Interviewer: The target is 5-carboxymethyl-2-hydroxymuconate isomerase from Parashewanella, possibly a single domain of it, and the binder is a 65-residue minibinder.

Target sequence: MPHCIIEHSDDFNSSILVEAVFKGALTSRLFESQDIKVRAQPFSHYQVGFKRSAFIHVTLRMMSGRGYEQKVNLVQSVVEQLKGLNYDEVSITTEIQEIDERTYCKQLV

Starting design: DNKVDSEKALKKLIRLIREGRVVMAYISNDGKYLVILAEEGEYLYEFWVSKDGKVVALKLYVFQN

The predicted pose of the binder on its target:
Amino acid sequence: MPHCIIEHSDDFNSSILVEAVFKGALTSRLFESQDIKVRAQPFSHYQVGFKRSAFIHVTLRMMSGRGYEQKVNLVQSVVEQLKGLNYDEVSITTEIQEIDERTYCKQLV
Amino acid sequence: DNKVDSEKALKKLIRLIREGRVVMAYISNDGKYLVILAEEGEYLYEFWVSKDGKVVALKLYVFQN
């Protein structure tokens, strides 16, 4: 069950980024659709190098236990969807942060 | 062979729609295709539908447990 968190410059429509990341996580073949949660936070105050270049950063929080190749495939799947939006002059970065199951709780109400 | 059977794929897509299994749909970036993803069992199907209503591609993903 991944929590996908998008932090991005406010040049972009958050809902478009959410859709792309959702598809990337879905097509990675690691998760069923109902387990994928995606959210976005735009930033109006940021710096990228010496220019005000745009950025998109995705943190994929997921349970531990997947193999390295599975995790690399997940990252690549998400990045490919973001690249497919064809933005110019944007830094796209993606990382995985594993969740310790011993301190995790999920409750559906 | 390696090419999608458009009629068979369309019938599968229609069945999956009727069964409420579509999980995502959007227009491709070039505006030419309707892309539909549907789940059934351990499979995720990605249908690419042209403007004339033909399924021109079908990609299959097998979930990893």
């Amino acid at each position: 069950m991944p929590h996908c968190i998008i932090e991005h410059s406010d040049d972009f429509n958050s809902s478009i980024l959410v859709e792309a990341v959702f598809k990337g996580a879905l097509t990675s073949r690691l998760f069923e659709s109902q387990d994928i949660k995606v959210r976005a936070q735009p930033f109006s105050h940021y710096q990228v190098g010496f220019k005000r270049s745009a950025f998109i950063h995705v943190t994929l929080r997921m349970m531990s236990g997947r193999g390295y190749e599975q995790k690399v495939n997940l990252v690549q799947s998400v990045v490919e969807q973001l690249k497919g939006l064809n933005y110019d002059e944007v830094s796209i970065t993606t990382e995985i942060q594993e969740i310790d199951e011993r301190t995790y709780c999920k409750q559906l109400v | 062979d390696n090419k999608v059977d458009s009629e068979k794929a369309l019938k599968k897509l229609i069945r999956l729609i009727r069964e409420g299994r579509v999980v995502m749909a959007y227009i491709s970036n070039d505006g030419k295709y309707l892309v539909i993803l549907a789940e059934e069992g351990e499979y995720l199907y990605e249908f690419w539908v042209s403007k004339d209503g033909k399924v021109v591609a079908l990609k299959l993903y097998v979930f990893q447990n």

How does the design sit?

Designer: Its strands lie against a largely helical patch. Binder M24 rests on target E19, F22 and K23, while binder Y26 hydrogen-bonds to K23 and E46 forms a salt bridge with it. Binder L37 and L44 cover target L26, and binder Y61, F63 and Q64 meet the target's loop at R29. At the edges, binder E39 hydrogen-bonds to target S33, and binder N29 to the backbone of target G84. Every structure and outcome here is computed, and none is measured.

Interviewer: What happens with Y26F/N29R/E39F/L44W?

Designer: The modelled interaction gets weaker, and no reliable pose emerges. The side chains that hydrogen-bond to target K23, G84 and S33 are all replaced, and tryptophan adds bulk over L26 and T27. Any of these could be responsible.

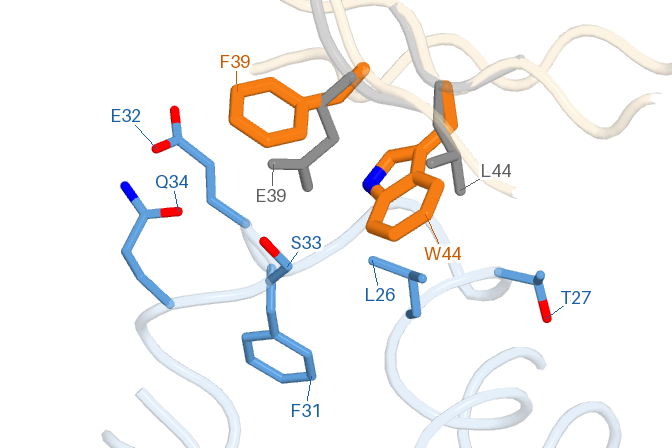
L44W and E39F overlaid on the earlier pose near target L26, T27 and S33, with old side chains gray, new ones orange and target residues blue. Dashes in these pictures mark polar contacts in a single prediction; the description keeps to bonds found in a majority of the models.

Interviewer: And M24L/L37I/E39N/Y61H?

Designer: That is predicted to be harmful, leaving the binder's position uncertain. The first two mutations stay hydrophobic but alter branching against target F22 and L26, so shape may matter. The partners of target S33 and T27 change too.

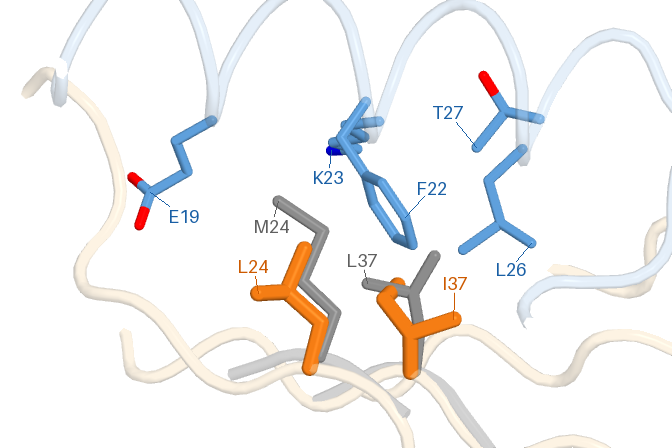
M24L and L37I overlaid on the earlier pose near target F22, K23 and L26.

Interviewer: What about L37M/E39M/L44N/E46P?

Designer: It is expected to reduce affinity, and the complex has no dependable arrangement. Proline cannot form the salt bridge to target K23 and tends to disrupt strands, while asparagine is a polar substitute for a leucine covering target L26.

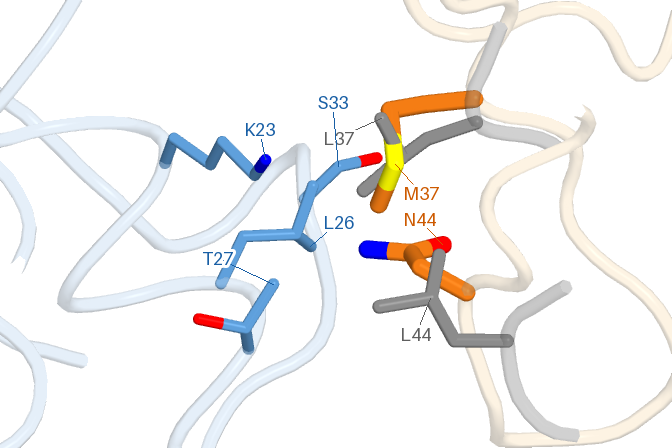
L44N and L37M overlaid on the earlier pose near target L26 and T27.

Interviewer: How does Y26F/Y61F/F63H/Q64L fare?

Designer: The modelled interaction weakens, with no clear placement. Phenylalanine lacks the hydroxyl for bonding to target K23, and the other mutations all alter neighbours of target R29. Binder Q64 bonds to R29 through its backbone, which leucine could in principle do too.

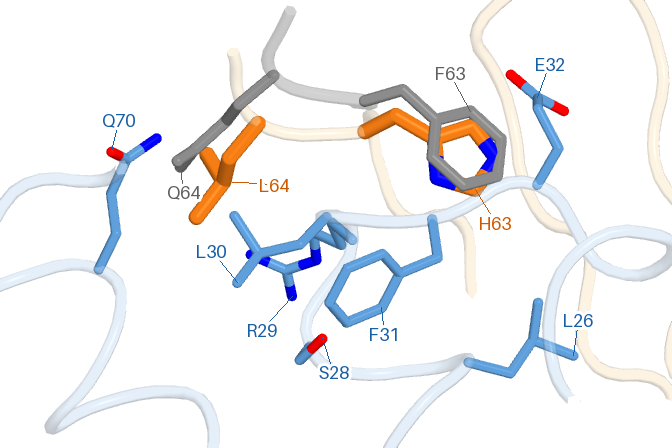
Q64L and F63H near target R29, L30 and F31.

Interviewer: What does M24S/L44M do?

Designer: The pair is predicted to be harmful, and the pose becomes doubtful. Serine is probably too small to replace methionine across target E19, F22 and K23, though the change over target L26 may contribute.

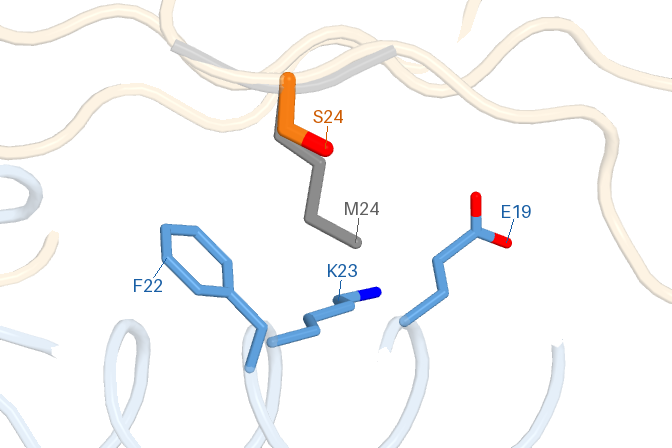
M24S overlaid on the earlier pose near target E19, F22 and K23.

Interviewer: And V23L/Y26W/L37Q/F63W?

Designer: Affinity is expected to fall, again without a trustworthy pose. The side chains facing target S33, K23 and R29 grow, and a polar glutamine replaces the leucine on target L26. Their effects cannot be separated.

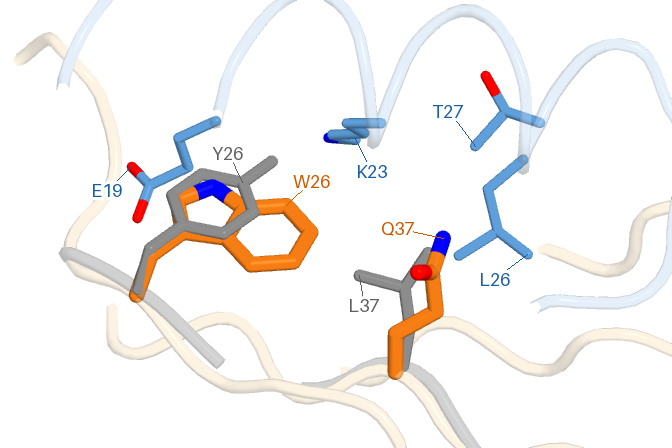
Y26W and L37Q overlaid on the earlier pose near target K23 and L26.

Interviewer: What comes of V35Y/E39R/L44E?

Designer: The modelled interaction gets weaker and the binder finds no settled position. Binder V35 has no consistent contact to lose. The others reverse the charge beside target S33 and put an acid against hydrophobic L26, a plausible cost.

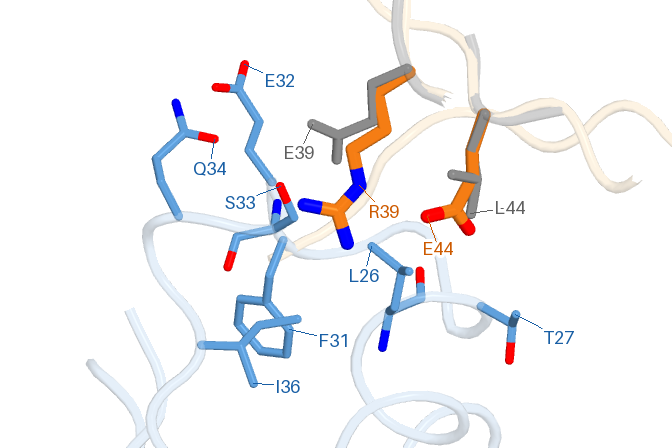
E39R and L44E overlaid on the earlier pose near target L26 and S33.

Interviewer: How about M24F/N29P/E39D/F63W?

Designer: This step is expected to enhance affinity and becomes the best design so far. Binder F24 keeps methionine's contacts using a rigid ring, and P29 trades the bond to target G84 for packing on L85. Binder D39 leaves target S33 for a salt bridge with R29, despite the like charge of E32 nearby. The broad ring of W63 extends from target R29 across L30, F31 and E32. New hydrogen bonds also link binder G41's backbone to target R29, and binder Q64 to target N73. The credit belongs to the set.

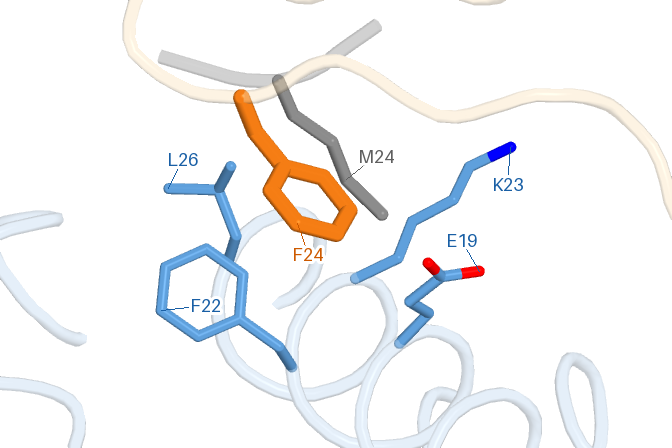
M24F near target E19, F22, K23 and L26.

Interviewer: From there, what does R15E/Y26M do?

Designer: The modelled interaction gets much stronger, and both mutations carry forward. Binder M26 gives up tyrosine's hydrogen bond and only grazes target E19 and K23, while binder L37 gains contact with K23. Flexible methionine may let the surfaces settle together. Position 15 has no steady contact either way, so the contacts explain little of so large a gain.

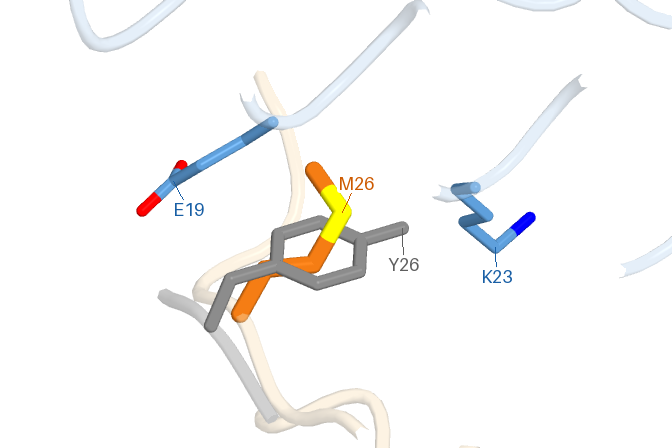
Y26M near target E19 and K23.

Interviewer: And L37V/D39G/Y43N/Y61F?

Designer: That is predicted to be very harmful compared with the best design so far, and no reliable pose remains. Valine has less reach toward target K23 and L26, glycine cannot form the salt bridge to R29, and two more neighbours of R29 change.

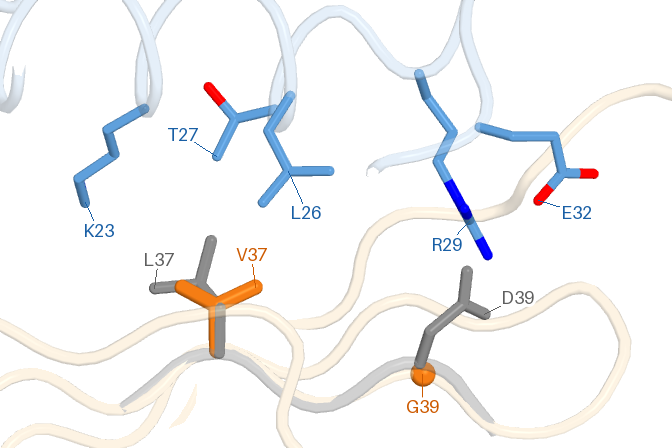
L37V and D39G overlaid on the earlier pose near target L26 and R29.

Interviewer: What about D39G/W63Y?

Designer: Expected affinity drops sharply. Binder G39 has no steady contact, and Y63 reaches only target R29, leaving L30, F31 and E32. Hydrogen bonds from binder G41 and Q64 to target R29 and S28 also go. The acid and the larger ring may together secure this loop.

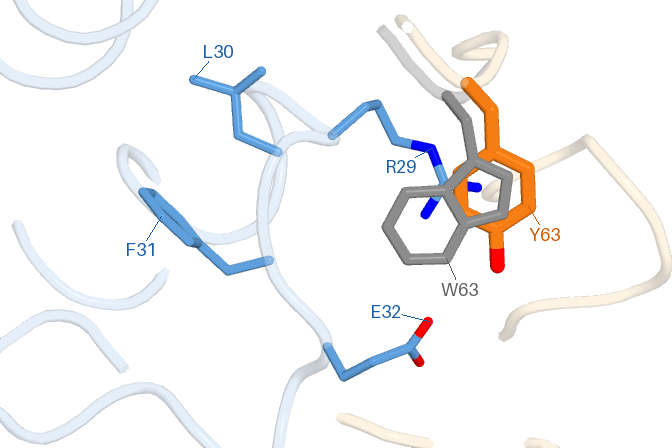
W63Y near target R29, L30, F31 and E32.

Interviewer: How does E42R/L44H/Y61D do?

Designer: The modelled interaction becomes far weaker, with the placement unresolved. Binder L44 and Y61 both lie against target T27 and R29, and polar replacements probably cover them poorly. Arginine at 42 could also repel R29.

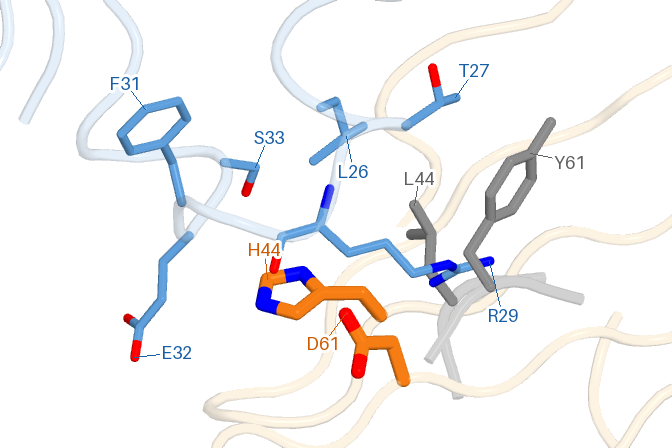
L44H and Y61D near target L26, T27 and R29.

Interviewer: And P29S/G41D/L44Y?

Designer: A large loss of affinity is expected, and the pose is uncertain. Tyrosine may crowd target L26 and T27, and aspartate may restrict the binder loop where glycine's backbone bonds to target R29. The proline on target L85 goes as well.

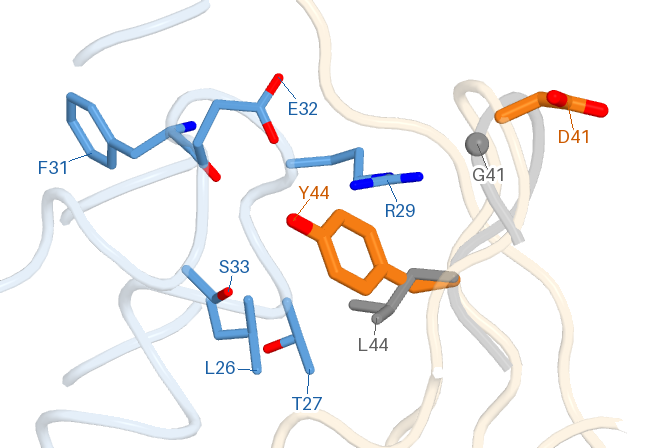
L44Y and G41D overlaid on the earlier pose near target L26, T27 and R29.

Interviewer: What happens with V62E/W63K?

Designer: It is predicted to be strongly harmful. Binder position 62 only brushes target R29 before and after, but K63 loses tryptophan's spread over R29 through E32. Binder Q64 also loses its hydrogen bonds to target R29 and N73. Extra packing on target K23 and L26 does not compensate, which again suggests that the large ring matters.

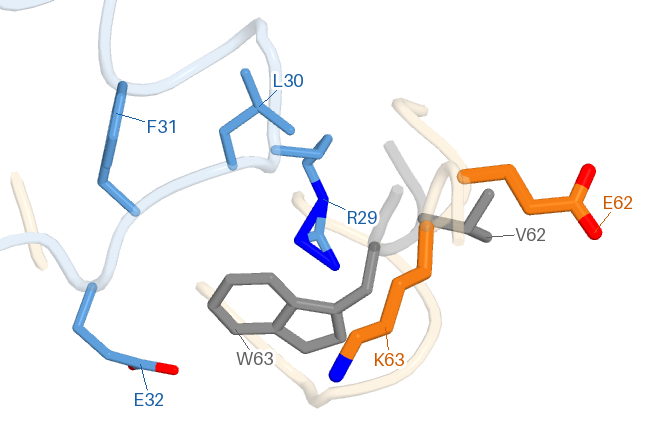
W63K and V62E near target R29, L30, F31 and E32.

Interviewer: And P29L/L44I?

Designer: The modelled interaction weakens greatly. Binder L29 still touches target L85, but I44 loses T27. Binder D39 swaps its salt bridge with target R29 for a hydrogen bond to S33, and F24 comes off K23. Either isoleucine's branching or the loss of proline's rigidity could shift the fit.

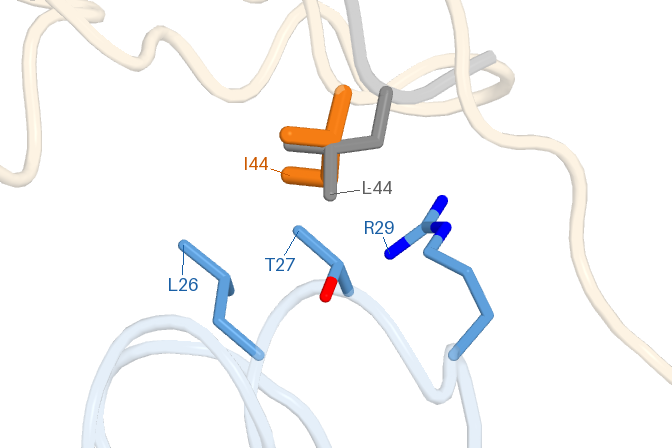
L44I near target L26, T27 and R29.

Interviewer: What does P29S/G41K/K54E/V62P give?

Designer: Predicted affinity is much lower. Binder S29 keeps target L85 and adds a hydrogen bond to G84's backbone, but K41 loses glycine's bond to R29, and W63 slips off L30 and F31. Positions 54 and 62 have little or no contact either way. A poorer fit at the target loop is the likely cost.

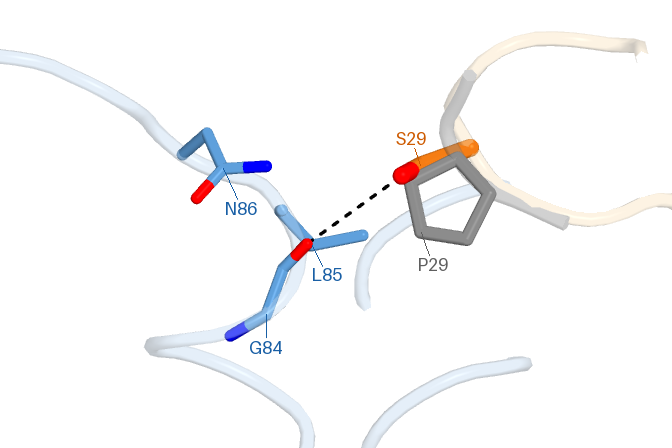
P29S near target G84, L85 and N86.

Interviewer: How about I14E/A25R/Y43H?

Designer: These mutations are predicted to be helpful, giving a new best design so far. Binder positions 14 and 25 make no steady contact before or after, and H43 just skims target R29, as tyrosine does. The contacts do not explain the gain.

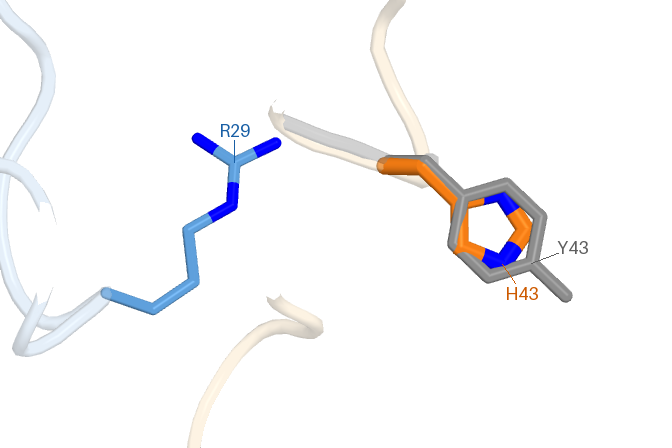
Y43H near target R29.

Interviewer: And F24M/M26Y?

Designer: Restoring these starting residues makes the modelled interaction much weaker. Binder Y26 regains its hydrogen bond to target K23, but M24 misses L26, which F24 reaches in the best design so far. Binder Q64 also loses packing on target N73. Close hydrophobic fit seems to count for more than that bond, though neither mutation is isolated.

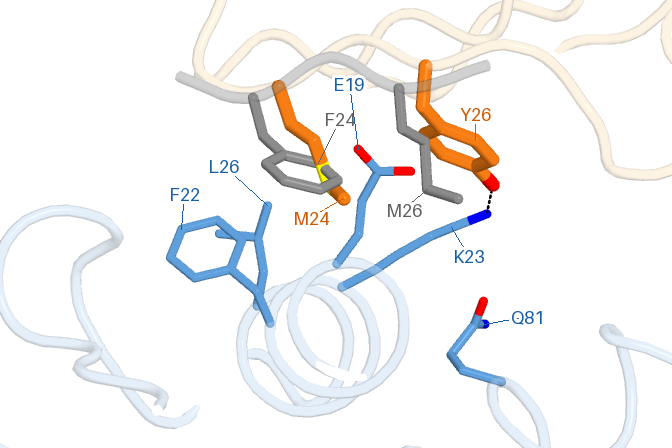
F24M and M26Y near target E19, F22, K23 and L26.

Interviewer: Which design comes out best overall?

Designer: The one carrying I14E/R15E/M24F/A25R/Y26M/N29P/E39D/Y43H/F63W. Its modelled interaction is far stronger than the starting design's, and its interface is predicted with confidence.

Final design: DNKVDSEKALKKLEELIREGRVVFRMISPDGKYLVILADEGEHLYEFWVSKDGKVVALKLYVWQN

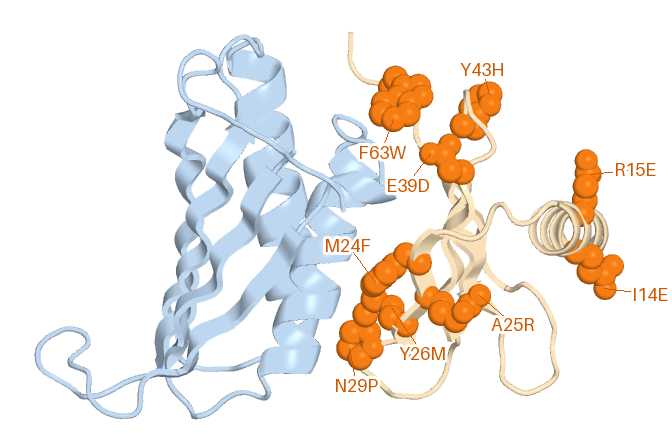
The whole final complex, with the target pale blue, the binder pale orange and side chains that differ from the start as orange spheres.

Interviewer: What does this target want from a binder?

Designer: The predictions favor hydrophobic cover on the target helix from E19 to T27: phenylalanine at binder position 24, methionine at 26 and leucines at 37 and 44, with binder E46 pairing with target K23. Proline at binder position 29 suits target L85.

At the target loop from R29 to E32, they favor tryptophan at binder position 63, aspartate at 39 for the salt bridge, glycine at 41 for its backbone bond, and tyrosine at 61. Binder Q64 adds hydrogen bonds to target S28, R29 and N73.

They disfavor smaller side chains at binder positions 24 and 63, replacing G41 or L44, and trading close packing for an extra hydrogen bond. Because the mutations come in groups, these preferences are inferences about combinations, and whether any design really binds remains unknown.